# Reshaping a minibinder against the Paenibacillus UPF0398 protein PM3016_4847

The target, PM3016_4847: MSSARRERREDFGRSGASMAMVLFCAKAAPGTIITDDSRYTARQDGSPVIRRPSFFFGDAGRVSWVGCGILHNNMRSRGSPRAETEERYPLKRVLVTGYKASELGIFSQKHPGIPIIKKAVRAKLLSLLEEGLEWVIVSGQWGVELWAAETALELKTEGWPLQLAVITPFIEPEENWSEDKQNIYRALTARADYVNSVTKTKYDGPWQFKEKDRFLLRNSDGLLLIYDEEQGGSPRFIREMALKHAEKEEGYRILTINAFDLQQIAEEEQLRYDS

The starting binder, 66 residues long: DEEREKEKERLAAQIKEAAEAYVERNGDTMSEAEAEELLLDIKEITANHQYYSIDHLKAVLEGLKQ

Backbone model:
Amino acid sequence: MSSARRERREDFGRSGASMAMVLFCAKAAPGTIITDDSRYTARQDGSPVIRRPSFFFGDAGRVSWVGCGILHNNMRSRGSPRAETEERYPLKRVLVTGYKASELGIFSQKHPGIPIIKKAVRAKLLSLLEEGLEWVIVSGQWGVELWAAETALELKTEGWPLQLAVITPFIEPEENWSEDKQNIYRALTARADYVNSVTKTKYDGPWQFKEKDRFLLRNSDGLLLIYDEEQGGSPRFIREMALKHAEKEEGYRILTINAFDLQQIAEEEQLRYDS
Amino acid sequence: DEEREKEKERLAAQIKEAAEAYVERNGDTMSEAEAEELLLDIKEITANHQYYSIDHLKAVLEGLKQ
Repeated sequence: MSSARRERREDFGRSGASMAMVLFCAKAAPGTIITDDSRYTARQDGSPVIRRPSFFFGDAGRVSWVGCGILHNNMRSRGSPRAETEERYPLKRVLVTGYKASELGIFSQKHPGIPIIKKAVRAKLLSLLEEGLEWVIVSGQWGVELWAAETALELKTEGWPLQLAVITPFIEPEENWSEDKQNIYRALTARADYVNSVTKTKYDGPWQFKEKDRFLLRNSDGLLLIYDEEQGGSPRFIREMALKHAEKEEGYRILTINAFDLQQIAEEEQLRYDS
Repeated sequence: DEEREKEKERLAAQIKEAAEAYVERNGDTMSEAEAEELLLDIKEITANHQYYSIDHLKAVLEGLKQ
């Protein structure tokens, strides 16, 4: 495995436990729903024309990705190859995504793995804040994205100059969720600094997830992905798209939190280990 | 590898059964919508089991048994 493009320590330092097994202490509450037409069914490369909404972050009124000013005119966003510029490019807008809660075997909001994930995400966001991070972007997926959004709001409350955008693939993604999940999601979006959808209908098909991924990659400076390549799962699709995007966009950064990273944190928290 | 695919198929079946058992044993604390969401979520995972590692499917199964 090449470590050239990934911010990672040692992969497989010890047991090689799966991310889900590391987070293991499943409890009673249900997990997040995955739609029938999730990106798993998007293997059809003959997919229709991808429409790109051009206006979600380009709104002249509220969200301005140029508001910082620092280095934004000095960025080398030319068509240069992806040389050694990753660490030096300012990352002002990070897209955060990863596994769905169900993919991790997490079916309760009280699951002890959630604090571990949030601690890992927090550490990465703090590092990026020291580099000038301004925005966390999530798509509203139940799972890692929700916990990352909570972490961003916690940091904002602590006084960090961080903003949260929730940009969903379609309107009302929570419509069929249980009341408890709807309440959690709606409380979160009420606290977000920007909320919108990439497509302007309710769920209509897997093409909406693809359109959202393309839009968010174009409107971010880097991806923070909670994913383990050896385990697979739904995050593989956006990872593949992000790698292609990074070939075209000088300075686009891809950061990963894998099972080994979470194991390190779980050991520090002295939580139970799986075997 | 045919053996790996057969193991994933066995795990998918076990995951499906475990999800149904999970809903039954948690019926007093789960709404009908919550149960429906869980079963749909599991249906998608099991229908797409080829895109998961064996260890990952085992972890989903263990999560449902707890």

The binder's Tyr22, Leu38, Ile42 and Leu64 gather around target Phe107. Helix 2 runs past target Ser102 and the Trp177–Lys181 stretch, the following loop pairs with the backbone of target Gln231 and Gly233, and helix 3 lies against target Ala20, Met21 and Phe24.

Structures and binding changes alike are computed predictions, not measurements. Each step makes one or more swaps in the incumbent, the best design so far, and only improvements are carried forward.

## 1. I15M

Ile15, in helix 1, has no steady contact with the target. With I15M, the predicted association seems to hold, and the incumbent stays. Methionine makes no lasting contact either, which probably explains the tie.

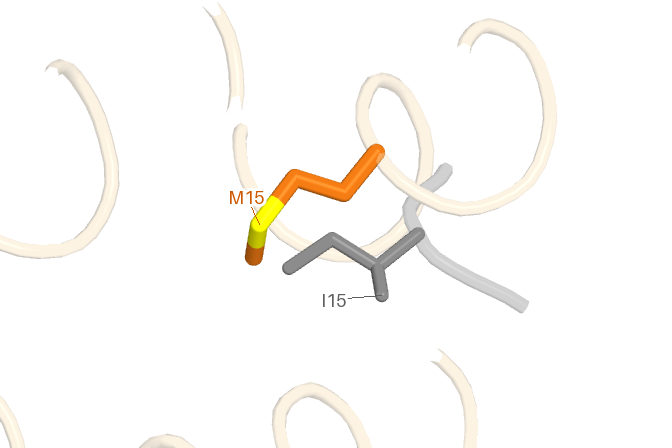
I15M, old side chain gray and new orange, with target residues (blue in other close-ups) too distant to draw. In every panel, a dashed line is a polar contact in that particular model; the discussion ignores those that don't recur across predictions.

## 2. G27A/A33K/A59G

Loop residue Gly27 has no steady partner, Ala33 in helix 2 grazes target Ser178, and Ala59 in helix 3 rests on target Ala20 and Met21. With these swaps, the modelled hold on the target tightens, and all three are kept.

The pose shifts. Lys33 lies against target Trp177 and Ser178, while Gly59 only brushes the target. The binder's Glu37 gains packing with target Ser178, its Glu62 with Met21, and its Asp55 backbone hydrogen-bonds to Ser18. Lysine's reach or a reseated helix 3 could be responsible, but no swap is isolated.

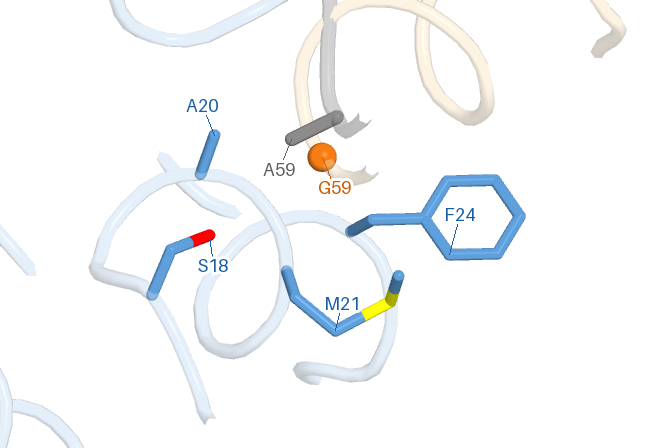
A59G beside target Ser18, Ala20, Met21 and Phe24.

## 3. K33E

This swap reverses the charge of Lys33, which leans on target Trp177 and Ser178. The variant underperforms the incumbent in predicted binding and is dropped. Glu33 only skims those residues, and binder Glu37 loses its packing with target Lys181 while gaining a hydrogen bond to the Trp177 backbone. Another carboxylate may be unwelcome near target Glu179 and Asp180.

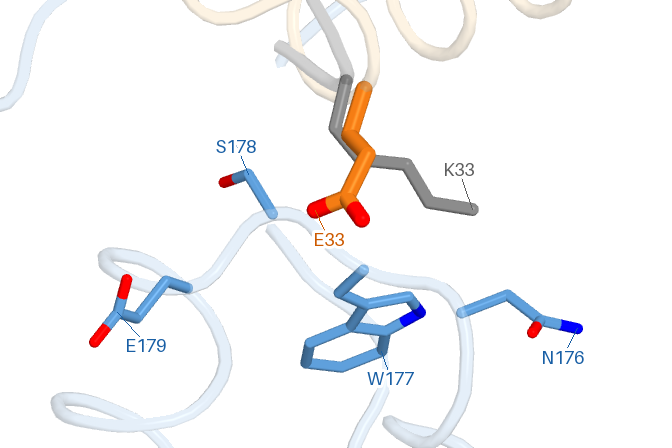
K33E beside target Asn176, Trp177, Ser178 and Glu179.

## 4. E62A

Glu62, in helix 3, sits against target Met21 and Phe24. After E62A, predicted binding improves, giving a new incumbent. Alanine retains only the Phe24 contact, so the benefit likely comes from removing a charge from a greasy patch.

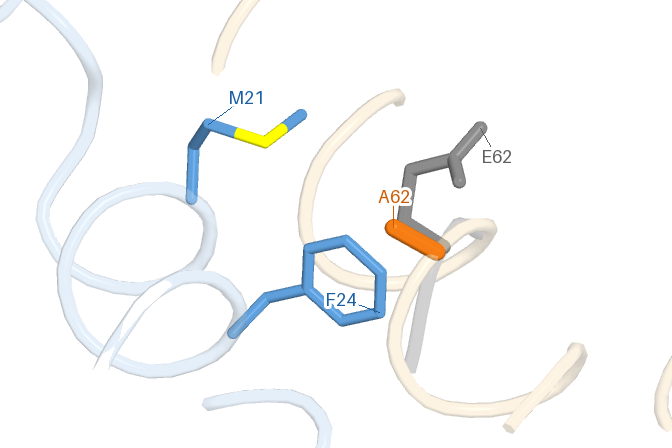
E62A beside target Met21 and Phe24.

## 5. Y51E

Loop residue Tyr51 lies against target Arg236 and shares a backbone hydrogen bond with Gly233. Computed binding by the Y51E variant resembles that of the incumbent, so tyrosine stays. Glutamate keeps both contacts and adds a salt bridge to Arg236, which perhaps only repays the loss of the ring.

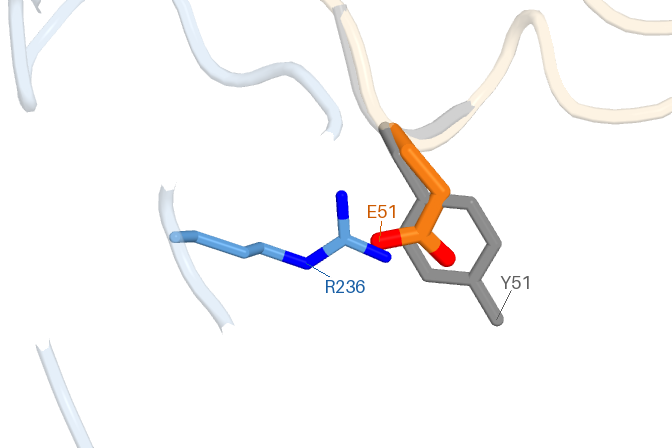
Y51E beside target Arg236.

## 6. E44A

Glu44, in helix 2, forms a salt bridge with target Lys100. The way I see it, E44A is a loss for predicted binding, and it is not kept. Alanine has no steady contact, and binder Lys33 loses a hydrogen bond to the target's Asn176 backbone. The missing charge pair is the simplest explanation.

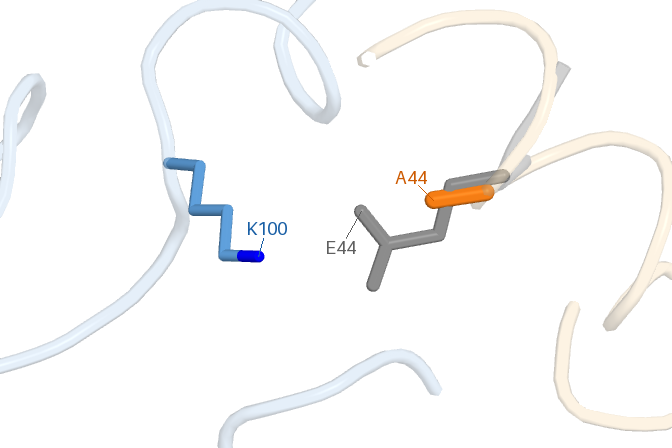
E44A beside target Lys100.

## 7. E44I/D55H

Glu44 pairs with target Lys100, while Asp55 in helix 3 bonds through its backbone to target Ser18. With E44I/D55H, the predicted association seems to deteriorate sharply, and the incumbent stands.

Both interactions vanish, as does the bond from Lys33 to target Asn176, and His55 merely grazes target Met21. Hydrophobic bulk apparently cannot replace the salt bridge, though either swap could account for the size of the drop.

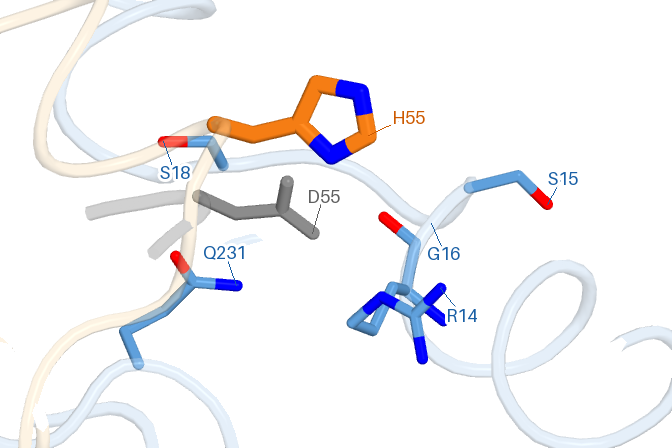
D55H beside target Arg14, Ser15, Gly16, Ser18 and Gln231.

## 8. Y22V/Y52L

Tyr22 in helix 1 meets target Phe107. Loop residue Tyr52 nestles against target Glu103 and Gly233, hydrogen-bonding to the glutamate. With Y22V/Y52L, the modelled hold loosens greatly, and both are discarded. The binder can no longer be placed reliably, so there are no new contacts to read. Losing either ring could plausibly unseat it.

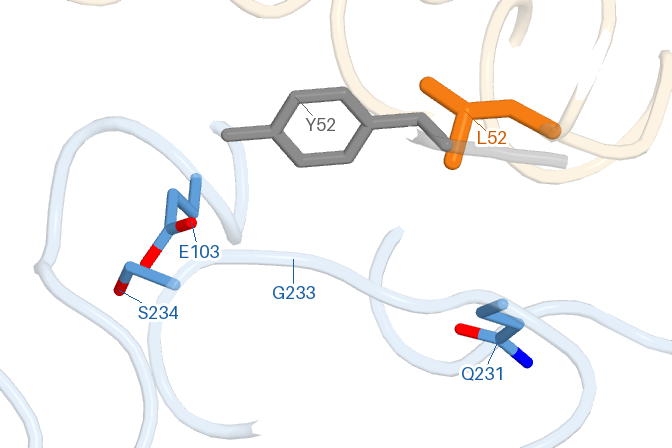
Y52L with target Glu103, Gln231, Gly233 and Ser234.

## 9. E37A/D41E

In helix 2, Glu37 fits against target Trp177, hydrogen-bonds to Ser178 and forms a salt bridge with Lys181. Asp41, a turn along, touches target Ser102. In predicted binding, E37A/D41E underperforms the incumbent by a wide margin and is set aside.

The binder adopts a different pose, with Ala37 disengaged and Glu41 reaching target Phe107 and bridging to Lys181. That bridge seems a poor substitute for Glu37's network, although the swaps cannot be separated.

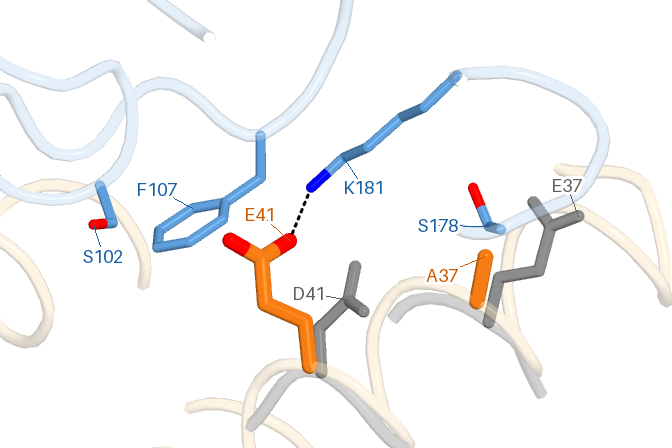
E37A/D41E, the old binder laid onto the new pose, with target Ser102, Phe107, Ser178 and Lys181.

## 10. G63A

Gly63, in helix 3, lightly brushes target Phe24, Gly105 and Phe107. After G63A, computed binding improves, and the swap joins the incumbent. Alanine settles onto target Gly105. Its methyl probably fills a small gap, and may also steady the helix.

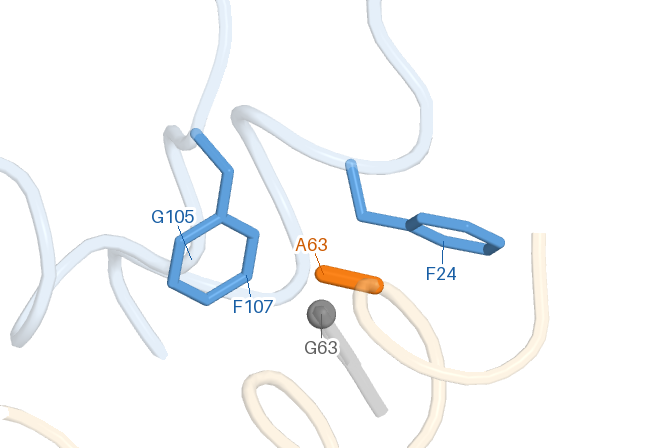
G63A beside target Phe24, Gly105 and Phe107.

## 11. Y22F/Q50F/Y52Q

Tyr22 contacts target Phe107, loop residue Gln50 has no steady partner, and Tyr52 engages target Glu103 and Gly233. Predicted binding by this variant trails far behind that of the incumbent, which stays. No trustworthy pose emerges. I suspect Y52Q, since Y22F preserves its ring, but any of the three could contribute.

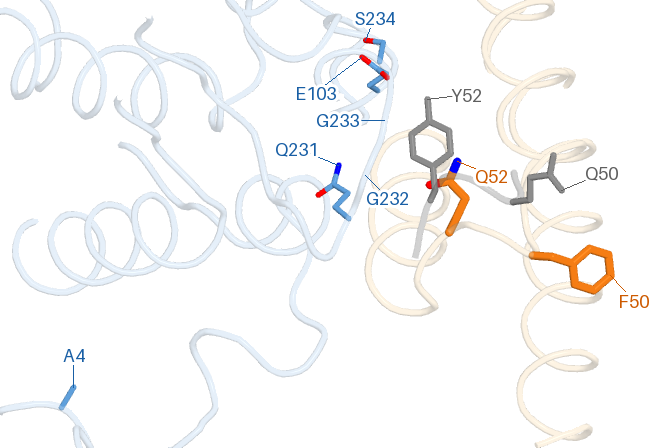
Y52Q and Q50F with target Ala4, Glu103 and Gln231 through Ser234.

## 12. K58L/A62G

In helix 3, Lys58 just reaches target Met21, and Ala62 rests on target Phe24. As I read it, K58L/A62G is a non-event for predicted binding, and neither is kept. Leu58 still only grazes Met21, and Gly62 nearly loses Phe24. Unless the swaps offset each other, the methyl at 62 seems to matter little.

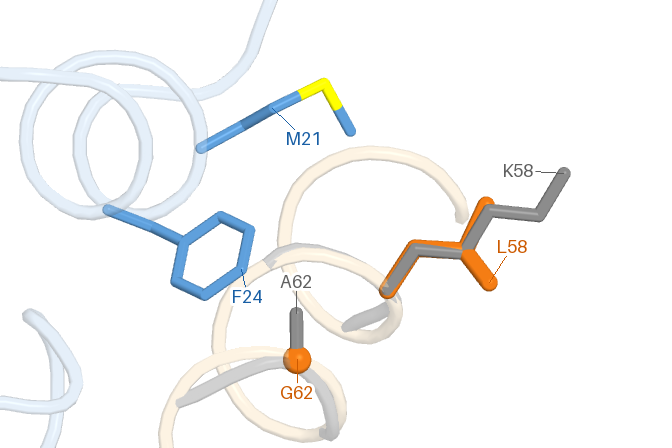
K58L/A62G beside target Met21 and Phe24.

## 13. I15M/K58E

Ile15 lies off the interface, and Lys58 has only its glancing contact with target Met21. With I15M/K58E, the predicted association seems to improve, and both swaps are carried forward.

The pose shifts, Met15 remains out of contact, and Glu58 brushes target Arg9 and Met21. Because I15M alone was neutral earlier, K58E is the likelier cause, perhaps through attraction to the target's arginine-rich N-terminus. No salt bridge appears, however, so the contacts do not settle it.

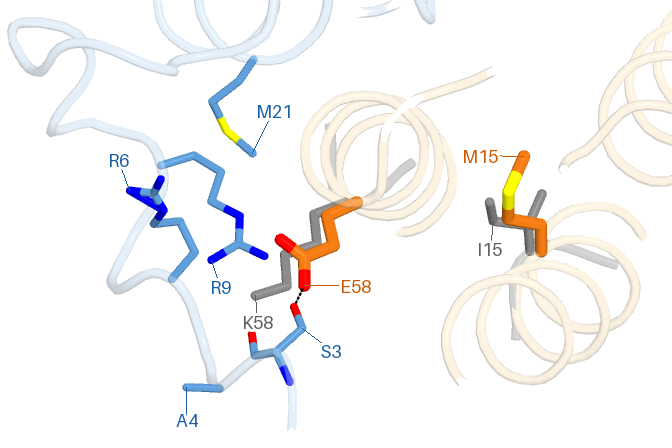
I15M/K58E with target Arg6, Arg9 and Met21.

## 14. E37A/Q66E

Glu37 engages target Trp177, Ser178 and Lys181, while the terminal Gln66 lies on target Phe24. With E37A/Q66E, the modelled hold loosens severely, and the incumbent remains.

Glu66 keeps the Phe24 contact, but Ala37 has no steady partner. The pose shifts, and binder Lys33 lets go of target Asn176 and Trp177. Together with step 9, this points to E37A, though it is not tested alone.

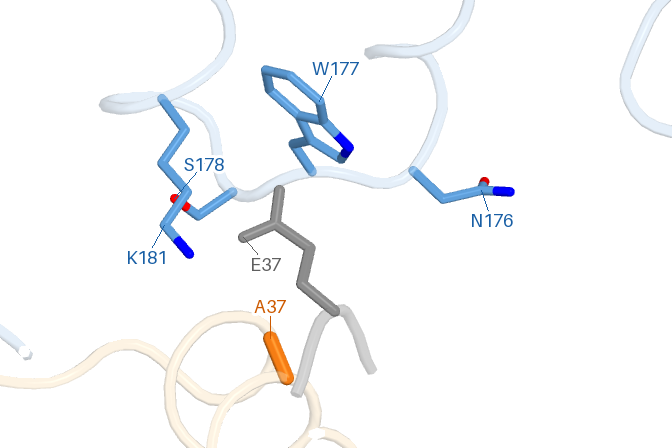
E37A beside target Asn176, Trp177, Ser178 and Lys181.

## 15. E37W/A62P/L64E

Glu37 sits in its polar network, while Ala62 and Leu64 in helix 3 touch target Phe24 and Phe107, respectively. This set greatly underperforms the incumbent in predicted binding and is dropped. Its placement is too uncertain to interpret, and each swap is suspect: tryptophan cannot form the salt bridge, proline tends to break helices, and glutamate puts charge in a hydrophobic cluster.

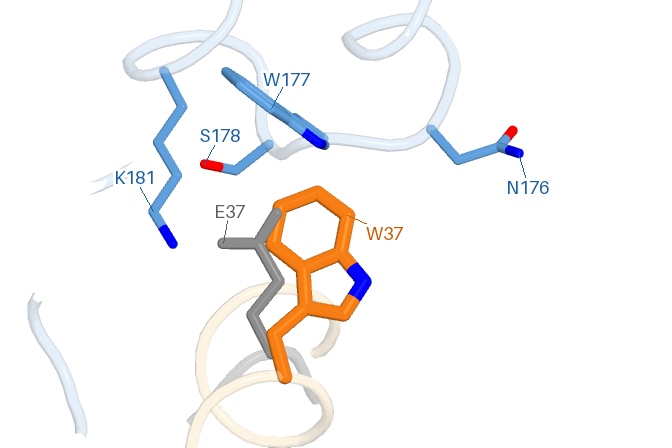
E37W, the variant laid onto the incumbent's pose, with target Asn176, Trp177, Ser178 and Lys181.

## 16. E7N/A62W

Glu7 in helix 1 has no steady target contact, and Ala62 touches target Phe24. After E7N/A62W, computed binding remains comparable, so the incumbent stays. Asn7 makes no lasting contact, Trp62 covers target Met21 and Phe24, and binder His56 gains a hydrogen bond to the target's Gln231 backbone. The extra contacts bring no evident gain, suggesting that size is secondary at position 62.

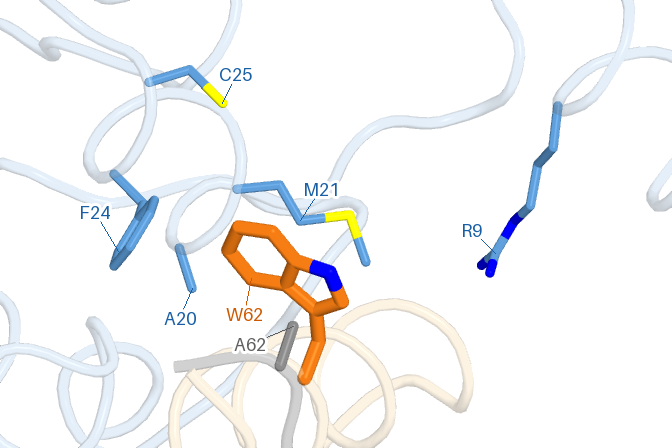
A62W beside target Arg9, Ala20, Met21, Phe24 and Cys25.

## 17. Y52F

Tyr52 sets its ring against target Glu103 and Gly233 and hydrogen-bonds to Glu103. Predicted binding by the Y52F variant trails that of the incumbent, so tyrosine stays. Phenylalanine preserves the packing, but the hydrogen bond goes and the pose shifts. Since only the hydroxyl is removed, that bond probably helps position the loop.

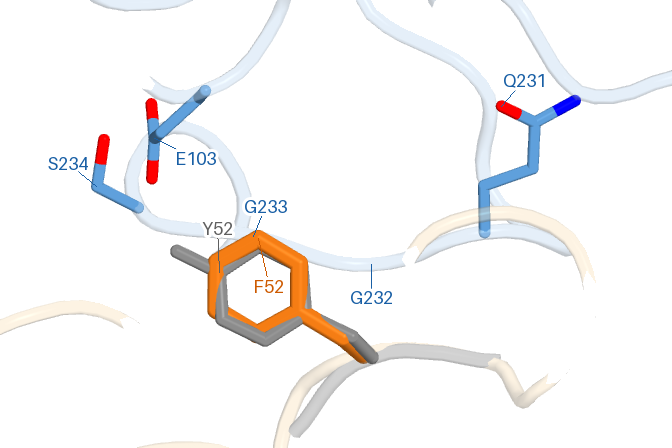
Y52F beside target Glu103 and Gln231 through Ser234.

## The final design and what the target wants

The best design is the incumbent from step 13: DEEREKEKERLAAQMKEAAEAYVERNADTMSEKEAEELLLDIKEITANHQYYSIDHLEGVLAALKQ

It carries I15M/G27A/A33K/K58E/A59G/E62A/G63A, has a confidently modelled interface, and is predicted to bind far better than the start.

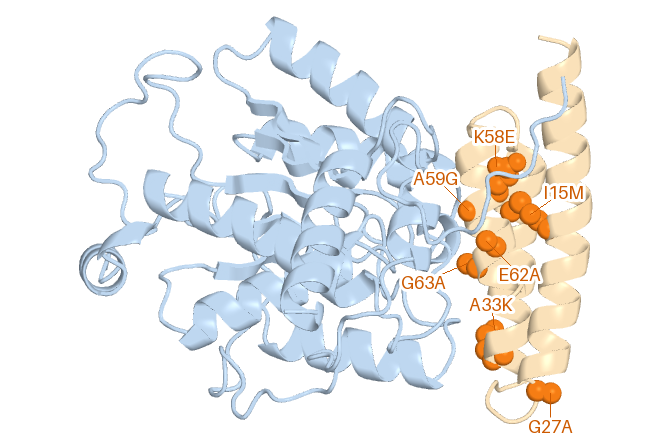
The final complex, target pale blue and binder pale orange, with side chains that differ from the start as orange spheres.

The predictions favor three polar anchors on the binder: Glu37 for target Ser178 and Lys181, Glu44 for target Lys100, and Tyr52, hydroxyl included, for target Glu103. Positions 51 and 53 pair with the target through their backbones, and 51 accepts tyrosine or glutamate. Tyr22, Leu38, Ile42 and Leu64 still enclose target Phe107, although no single swap tests that hydrophobic cluster.

Around these, the predictions favor lysine over glutamate at 33, alanine over glycine at 63, an uncharged residue of flexible size at 62, and probably glutamate at 58. They argue against trading the polar anchors for hydrophobic side chains and, less certainly, against proline in helix 3 or a charge at 64, beside target Phe107.